The target is a MarR family winged helix-turn-helix transcriptional regulator from Alphaproteobacteria, possibly just one domain of it.

Target sequence: MRIESNSETALGISRNFAAIYHRCHPKYSIALSHQSVRVLQLLNEEQAVTVQRVADFLGCAANTASELVSRLVSKHLVEKRRSEDDERVVFLRLTDIGRTAFDEHVGLDVSRLAKALQMCDVRTKHEIQTAFETLLDLVGKLE

Starting nanobody, numbered sequentially along the chain: EVQLVESGGGLVQAGGSLRLSCVASGIDIRDYAIAWYRQPPGNERDWVATIIRDKTFYADSVKGRFTVSRDNAKNTLYLQMNSLEPEDTATYYCWDYENDIWGQGTLVTVSS

A model of the two together, with the target as the first chain:
């Protein structure tokens, strides 16, 4: 048995991930531009987000961010809330619809994965799930 | 070409019920997020309800009274409106998130 280098193993993992992603790329019920998905991601991860924070995050002008946010609000993917501390400050948050749309864009097609998993036994399913959990933990320890 | 056509509006007394239909063409409604909006006279359009795949979402003002359903064979979305109130008076539109397409609307008038 030959021991592969960490680089060889990583390359194999990377190639398999790309192939899985292409075969299990999600089908969207709501098409979102790349920038819209980034805004929804920001709102999923942070509290107290303003339009200025969106502009800074996207690297764009405030009026550009405001227009994008307004479109997301009109689609009821994002909602505005006034700050209790300062009524001039408006915070943005993700609606339940927005969260559903975001989840469709950031993951794999769960129904295709479920179909694939039907072709293997419980032991193999567990091994696959455990391997991904282990890799996630290892990556999470990186600085 | 994507089209949405609403129907089923009319005059109804408070407490009554109506079912609106939204017939889609050019898309398969199973694969798209579709919403119901309403525009009260002299006001902006308000979100009413959305269906995404098998999930439904409702505005607080209509929860428990309105239900969205789908007939995939007819490519049609329905809005069942029960316990109607005069404040529900509006032109009702269905709207396709993906293509940004609105129907022509159907008028619902709820008399007191």

All structures here were modeled, and the effects on binding are predictions that have not been tested by experiment.

The first variant was T50N in the nanobody's CDR2, where Thr50 rested against Ile97 on a target helix. It scored far below the starting design, which remained the working design. No reliable binding pose emerged, so there were no new contacts to inspect. Threonine has a methyl group to offer an isoleucine, and the more polar asparagine was probably a poor partner for that greasy side chain.

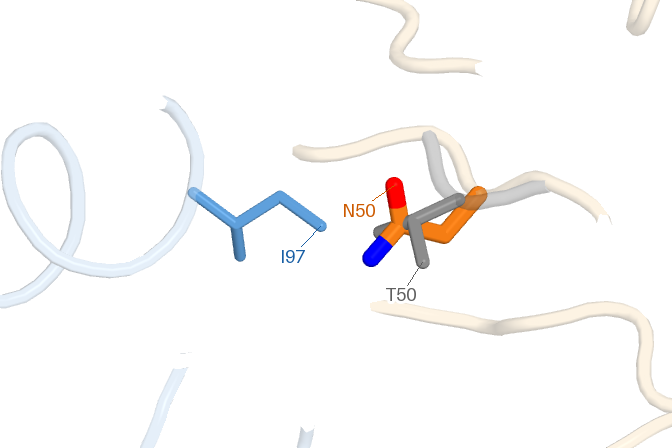
T50N beside target Ile97, with the old side chain in gray, the new one in orange and target residues in blue. Only one of the repeated predictions is pictured each time, with dashes for its possible hydrogen bonds; only those that persist from model to model count as bonds in the text.

Next came E98Q in CDR3. Glu98 lay against Ala31 in a target loop and hydrogen-bonded to its backbone. This variant was superior by the score and became the working design. Gln98 made the same contacts, so they did not explain the gain. Since glutamine has nearly the same shape without the charge, an uncharged residue may simply have been easier to accommodate against this loop.

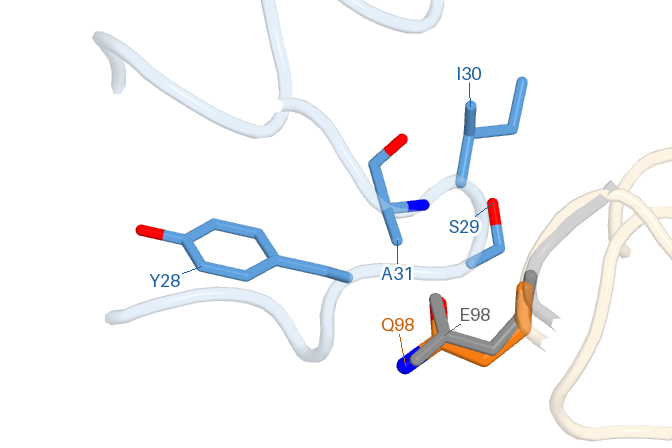
E98Q with target Tyr28, Ser29, Ile30 and Ala31.

D31P/R53K/K55H changed one CDR1 residue and two in CDR2. The binder's Asp31 only grazed target Lys27, Tyr28 and Ser29, and Lys55 only grazed target Thr100. Arg53 was more involved, with a hydrogen bond to the backbone of target Lys27 and a salt bridge to target Glu104. The variant scored about level with the working design and was not kept. Pro31 gained a backbone hydrogen bond to target Ser29, Lys53 made only faint contacts, and His55 had no lasting ones. Gains and losses may have canceled, or none of them mattered much.

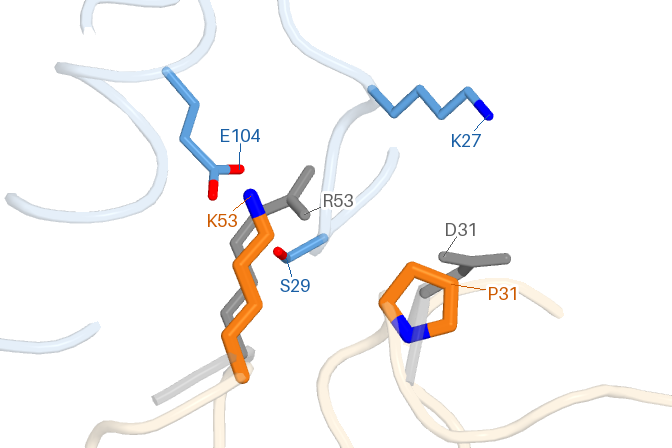
R53K and D31P near target Lys27, Ser29 and Glu104.

Y32N/I34M/Q98I combined two CDR1 replacements with one in CDR3. Tyr32 brushed target Ser29, Ile34 had no consistent contact with the target, and Gln98 had its packing and hydrogen bond at target Ala31. The combination scored above the working design, and all three replacements were carried forward. Ile98 gave up the hydrogen bond but lay along target Tyr28, Ser29, Ile30 and Ala31, while the binder's Tyr97 gained a backbone-to-backbone hydrogen bond with that same alanine. Asn32 and Met34 touched as little as their predecessors. A hydrophobic side chain covering more of the loop was the most visible explanation, although this variant could not separate the three replacements.

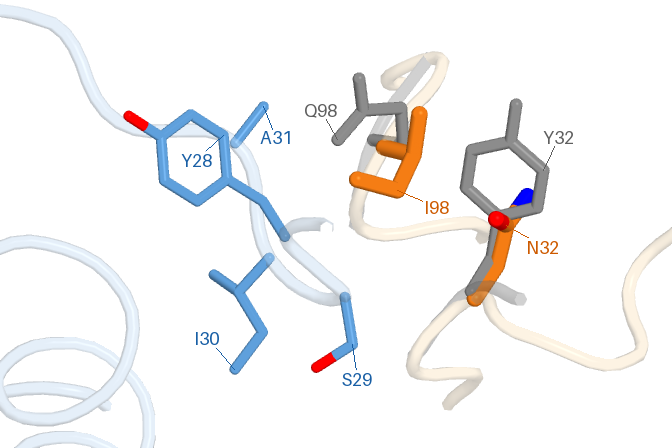
Q98I and Y32N alongside the target loop from Tyr28 to Ala31.

In the updated working design, the binder's Asp31 leaned on target Lys27 and formed a salt bridge with it. With D31I, the score was essentially unchanged, and the aspartate stayed. Ile31 kept the packing but could not pair with the charge, suggesting either that the salt bridge was worth little or that nonpolar contact made up for it.

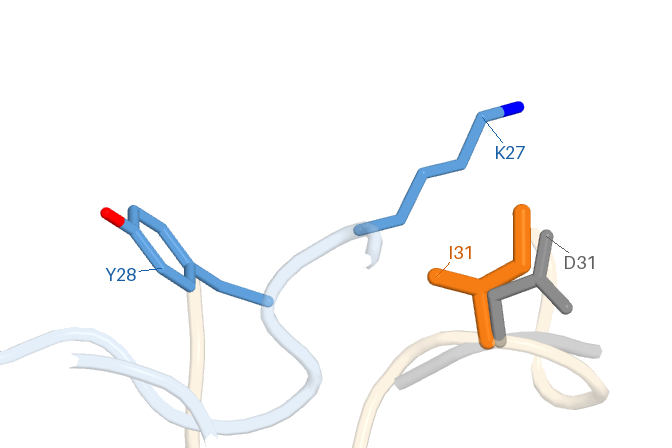
D31I next to target Lys27 and Tyr28.

D31N replaced the same aspartate, the partner of target Lys27, with its neutral amide. It scored neither appreciably above nor below the working design and was set aside. Asn31 lost both the salt bridge and the packing, and merely skimmed target Tyr28 and Ser29. With nothing evident to compensate, the lysine contact looked dispensable, as ion pairs exposed to water often are.

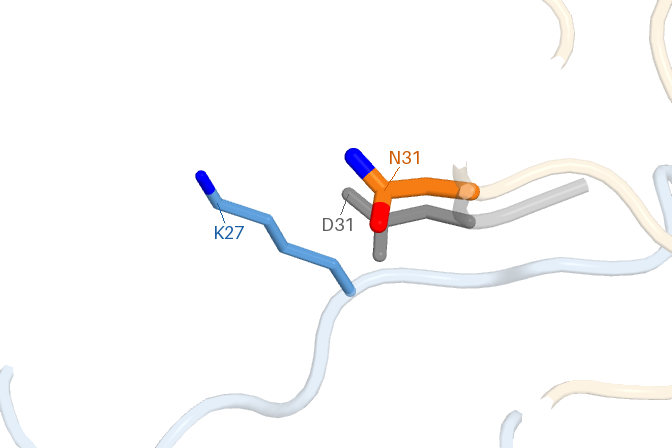
D31N with target Lys27.

D31H/W95H/Y97W altered that aspartate along with two CDR3 aromatics. Trp95 rested on target Lys75. Tyr97 packed against target Ile30 and hydrogen-bonded to the backbones of target Ala31 and Lys75. By the score, this variant was far inferior. His31 made only glancing contacts, and His95 had no stable ones. Trp97 touched target Ile30, Lys75 and Ile97 but made neither hydrogen bond, and the binder's Thr50 lost its contact with target Ile97. Given how tolerant position 31 had been, the CDR3 replacements were the likelier cause, though their shares were unclear.

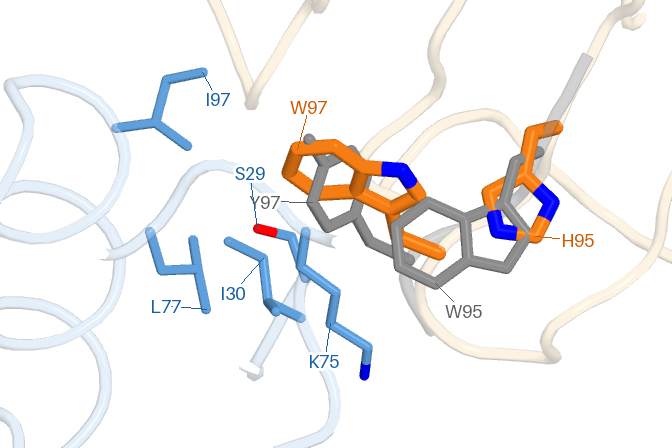
Y97W and W95H among target Ser29, Ile30, Lys75, Leu77 and Ile97.

Y97F removed only the hydroxyl from the binder's Tyr97, the residue linking target Ile30 and Ala31 with the backbone of Lys75. The variant scored far below the working design. Phe97 still packed on target Ile30, now also packed on Lys75, and retained the backbone pairing with Ala31. What disappeared was the hydrogen bond to the Lys75 backbone. That pointed to the hydroxyl as an important anchor, for which ring packing alone was no substitute.

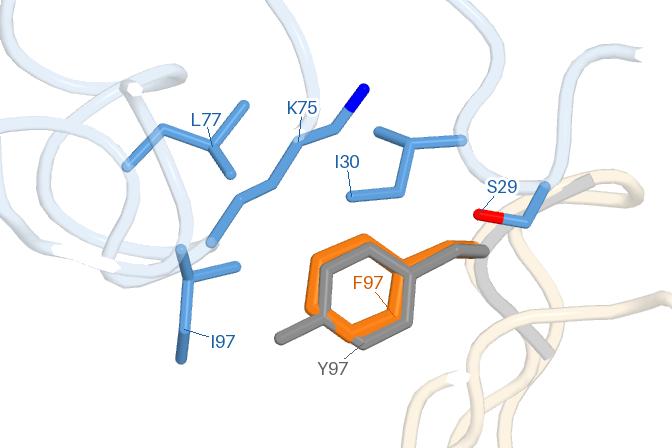
Y97F with target Ser29, Ile30, Lys75, Leu77 and Ile97.

A33L/I52P/Y97W involved all three CDRs. Ala33 paired its backbone with that of target Ser29 and sat against Ser29 and Ile30. Ile52 rested on target Thr100, and Tyr97 made the contacts just described. The result was inferior by a wide margin, and the complex could not be modeled with confidence. Leucine may have crowded the target loop, proline may have distorted CDR2, and tryptophan lacked the tyrosine hydroxyl, but the loss could not be assigned to any one of them.

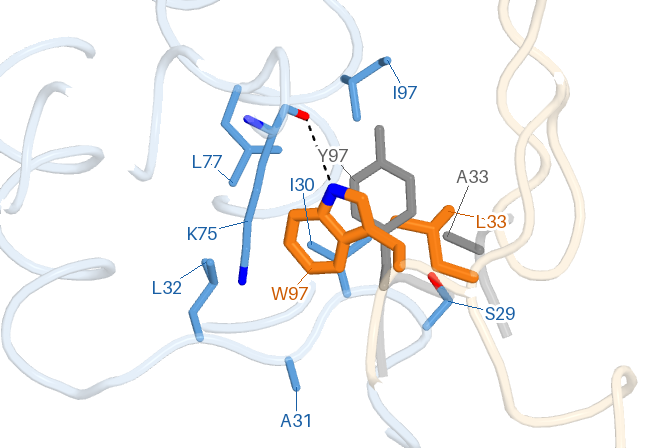
Y97W and A33L near target Ser29 through Leu32, Lys75, Leu77 and Ile97.

A33H placed a ring where the binder's small alanine nestled against target Ser29 and Ile30. It scored far below the working design. His33 held no persistent contact, so the backbone pairing with Ser29 was gone. The effect reached CDR3, where Tyr97 lost its hydrogen bond to target Ala31 and Ile98 lost its packing there. The bulkier side chain probably kept the nanobody from approaching the loop closely enough.

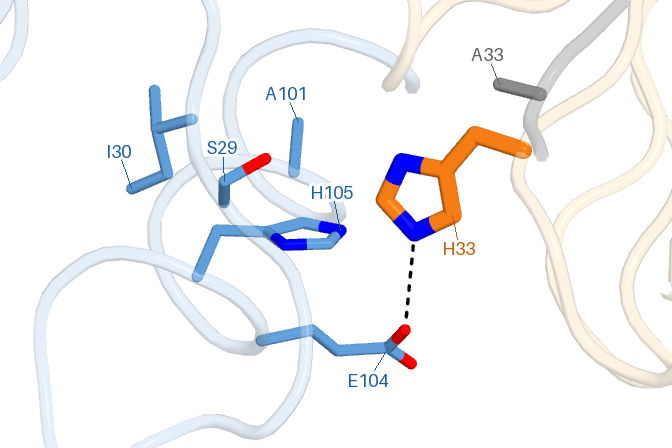
A33H with target Ser29, Ile30, Ala101, Glu104 and His105.

Then came N32R, at a CDR1 position that only brushed target Ser29. The working design was superior by the score and was retained. Arg32 touched Ser29 just as lightly, but the binder's Tyr97 lost its backbone hydrogen bond to target Ala31. That bond had also been absent with the original Tyr32, so a large residue here may have disturbed the seating of CDR3 indirectly.

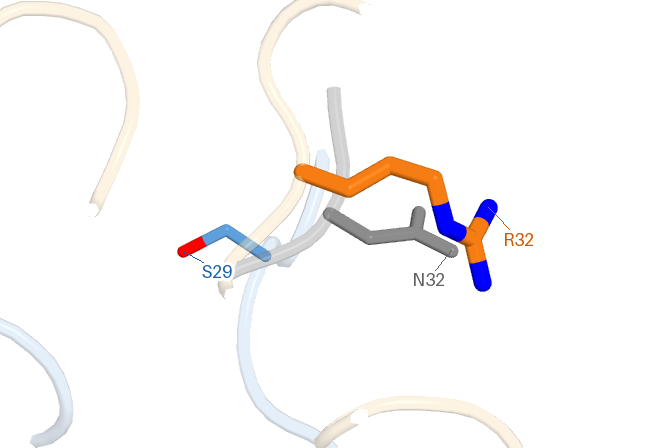
N32R beside target Ser29.

T50P returned to the CDR2 threonine that lay against target Ile97. This variant scored below the working design. Pro50 maintained that contact, but the binder's framework residue Trp47 lost its own contact with the isoleucine. Proline restricts the backbone and lacks an amide hydrogen, so it may have shifted the local structure despite being suitably nonpolar.

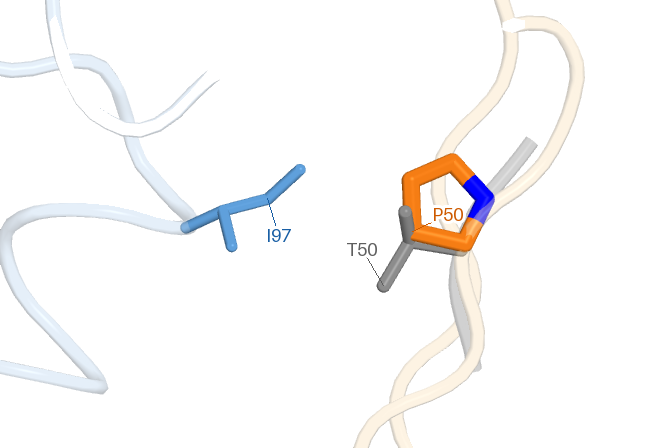
T50P against target Ile97.

I98E restored the original glutamate in place of the CDR3 isoleucine covering target Tyr28 through Ala31. The score fell far below that of the working design. Glu98 found no steady partner, and the binder's Tyr97 lost its backbone bond to target Ala31. A new backbone hydrogen bond from the binder's Asp31 to target Ser29, and packing of Tyr97 on target Lys75, did not make up for this. Glutamate had touched the loop in the starting design, so its behavior apparently depended on the surrounding residues. In both settings, however, an uncharged residue did better.

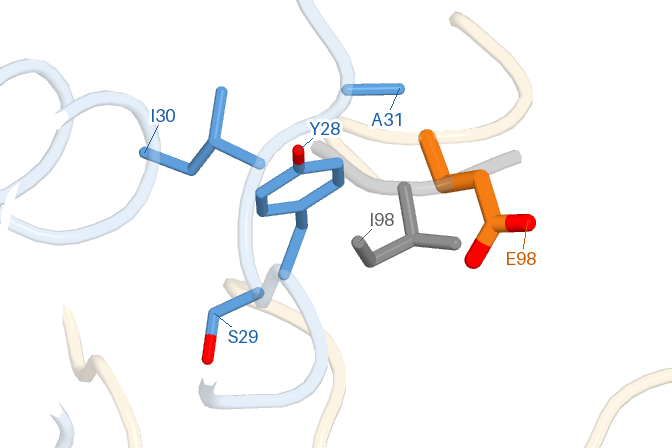
I98E by target Tyr28, Ser29, Ile30 and Ala31.

A33T put a branched, hydroxyl-bearing side chain in place of the binder's alanine at target Ser29 and Ile30. It was inferior by the score. Thr33 preserved the backbone pairing and the packing, and even added hydrogen bonds to Ser29, while the binder's Ile98 lost contact with target Tyr28. As with histidine, though less severely, extra bulk seemed to disturb the fit along the loop, and more hydrogen bonds did not offset that.

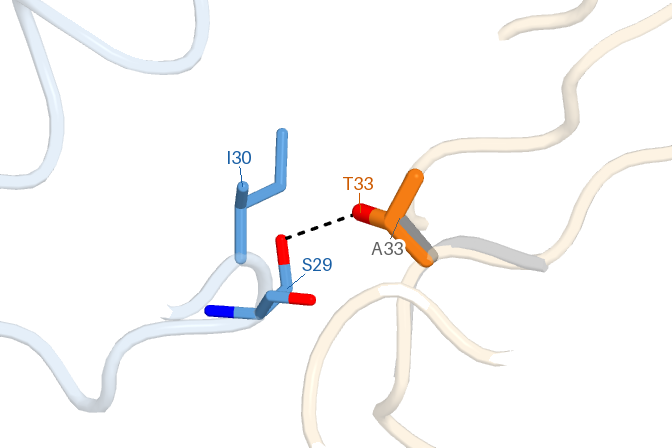
A33T with target Ser29 and Ile30.

D31S/T50L/R53N replaced three binder residues: Asp31, paired with target Lys27; Thr50, packed on target Ile97; and Arg53, salt-bridged to target Glu104. The variant scored far below the working design. Both salt bridges vanished, while Leu50 still touched the isoleucine. The binder's Ile52 picked up target Ser29 and Ile30, and its Tyr97 picked up target Lys75. Because both salt bridges had been lost separately in earlier variants at little cost, a poor fit of leucine was plausible, but so was the combined loss of charge pairing.

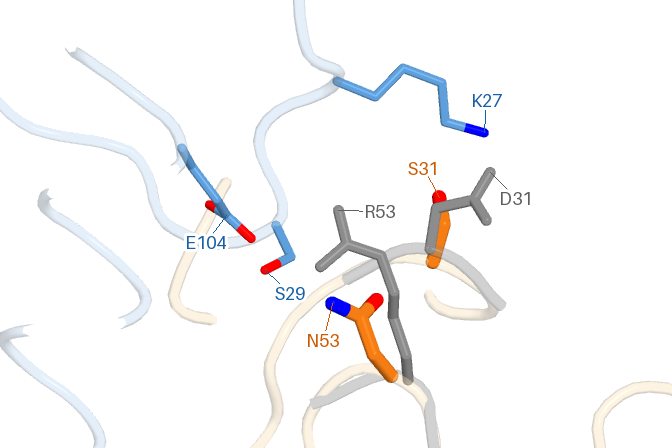
R53N and D31S near target Lys27, Ser29 and Glu104.

T50I/I52K/Y97F changed the binder's Thr50 on target Ile97, its Ile52 on target Thr100, and its Tyr97 between target Ile30 and Lys75. It was inferior by the score and was not adopted. Ile50 reached target His76 as well as Ile97. Lys52 packed on target Ser29, Ile30 and Thr100, hydrogen-bonded to Ser29 and formed a salt bridge with Glu104. Phe97 again lacked the bond to the Lys75 backbone, while the binder's Trp47 and Phe57 lost contact with target Ile97 and Asp96, respectively. The drop was smaller than with Y97F alone, so the two CDR2 replacements together may have recovered some ground.

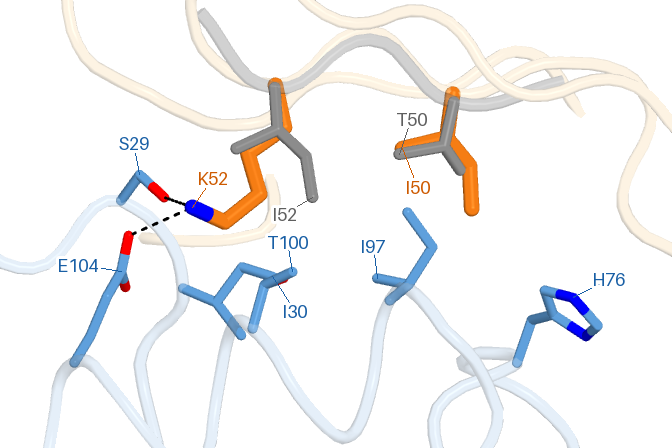
I52K and T50I with target Ser29, Ile30, His76, Ile97, Thr100 and Glu104.

The best design overall carried Y32N/I34M/E98I relative to the start. It scored far above the starting nanobody, and its predicted interface was moderately confident.

Final sequence: EVQLVESGGGLVQAGGSLRLSCVASGIDIRDNAMAWYRQPPGNERDWVATIIRDKTFYADSVKGRFTVSRDNAKNTLYLQMNSLEPEDTATYYCWDYINDIWGQGTLVTVSS

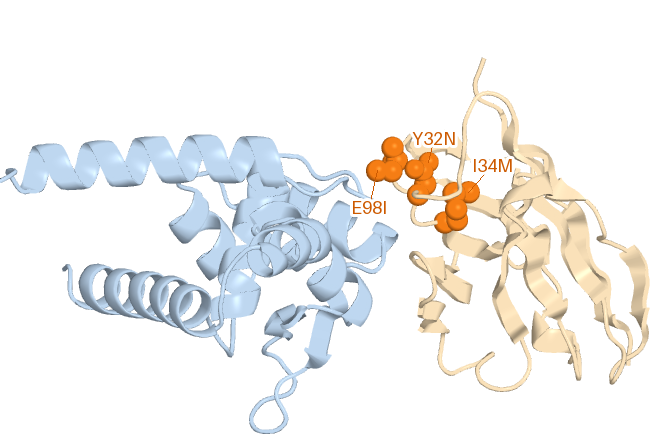
The whole final complex, with the target in pale blue, the nanobody in pale orange and the side chains that differ from the start as orange spheres.

The predictions favored a binder that fitted closely along the target's Tyr28 to Ala31 loop. That meant a small alanine at binder position 33, pairing its backbone with target Ser29, and an uncharged residue at 98, with hydrophobic isoleucine the best seen. Binder position 97 called for tyrosine, whose ring met target Ile30 and whose hydroxyl appeared to anchor the Lys75 backbone. Around the target's Ile97, they favored threonine at binder position 50, flanked by Trp47 and Phe57. The binder's Tyr37, Ile52 and Trp95 also made contacts, with target Ser74, Thr100 and Lys75 respectively, but were never changed alone.

Charge pairing seemed less important: binder position 31 tolerated neutral residues, and the need for Arg53 remained unsettled. The predictions argued against anything larger than alanine at binder position 33, arginine at 32, asparagine or proline at 50, glutamate at 98 and loss of the hydroxyl at 97. Extra contacts did not improve predicted binding when they came at the expense of the fit to the target loop or the tyrosine's hydrogen bond.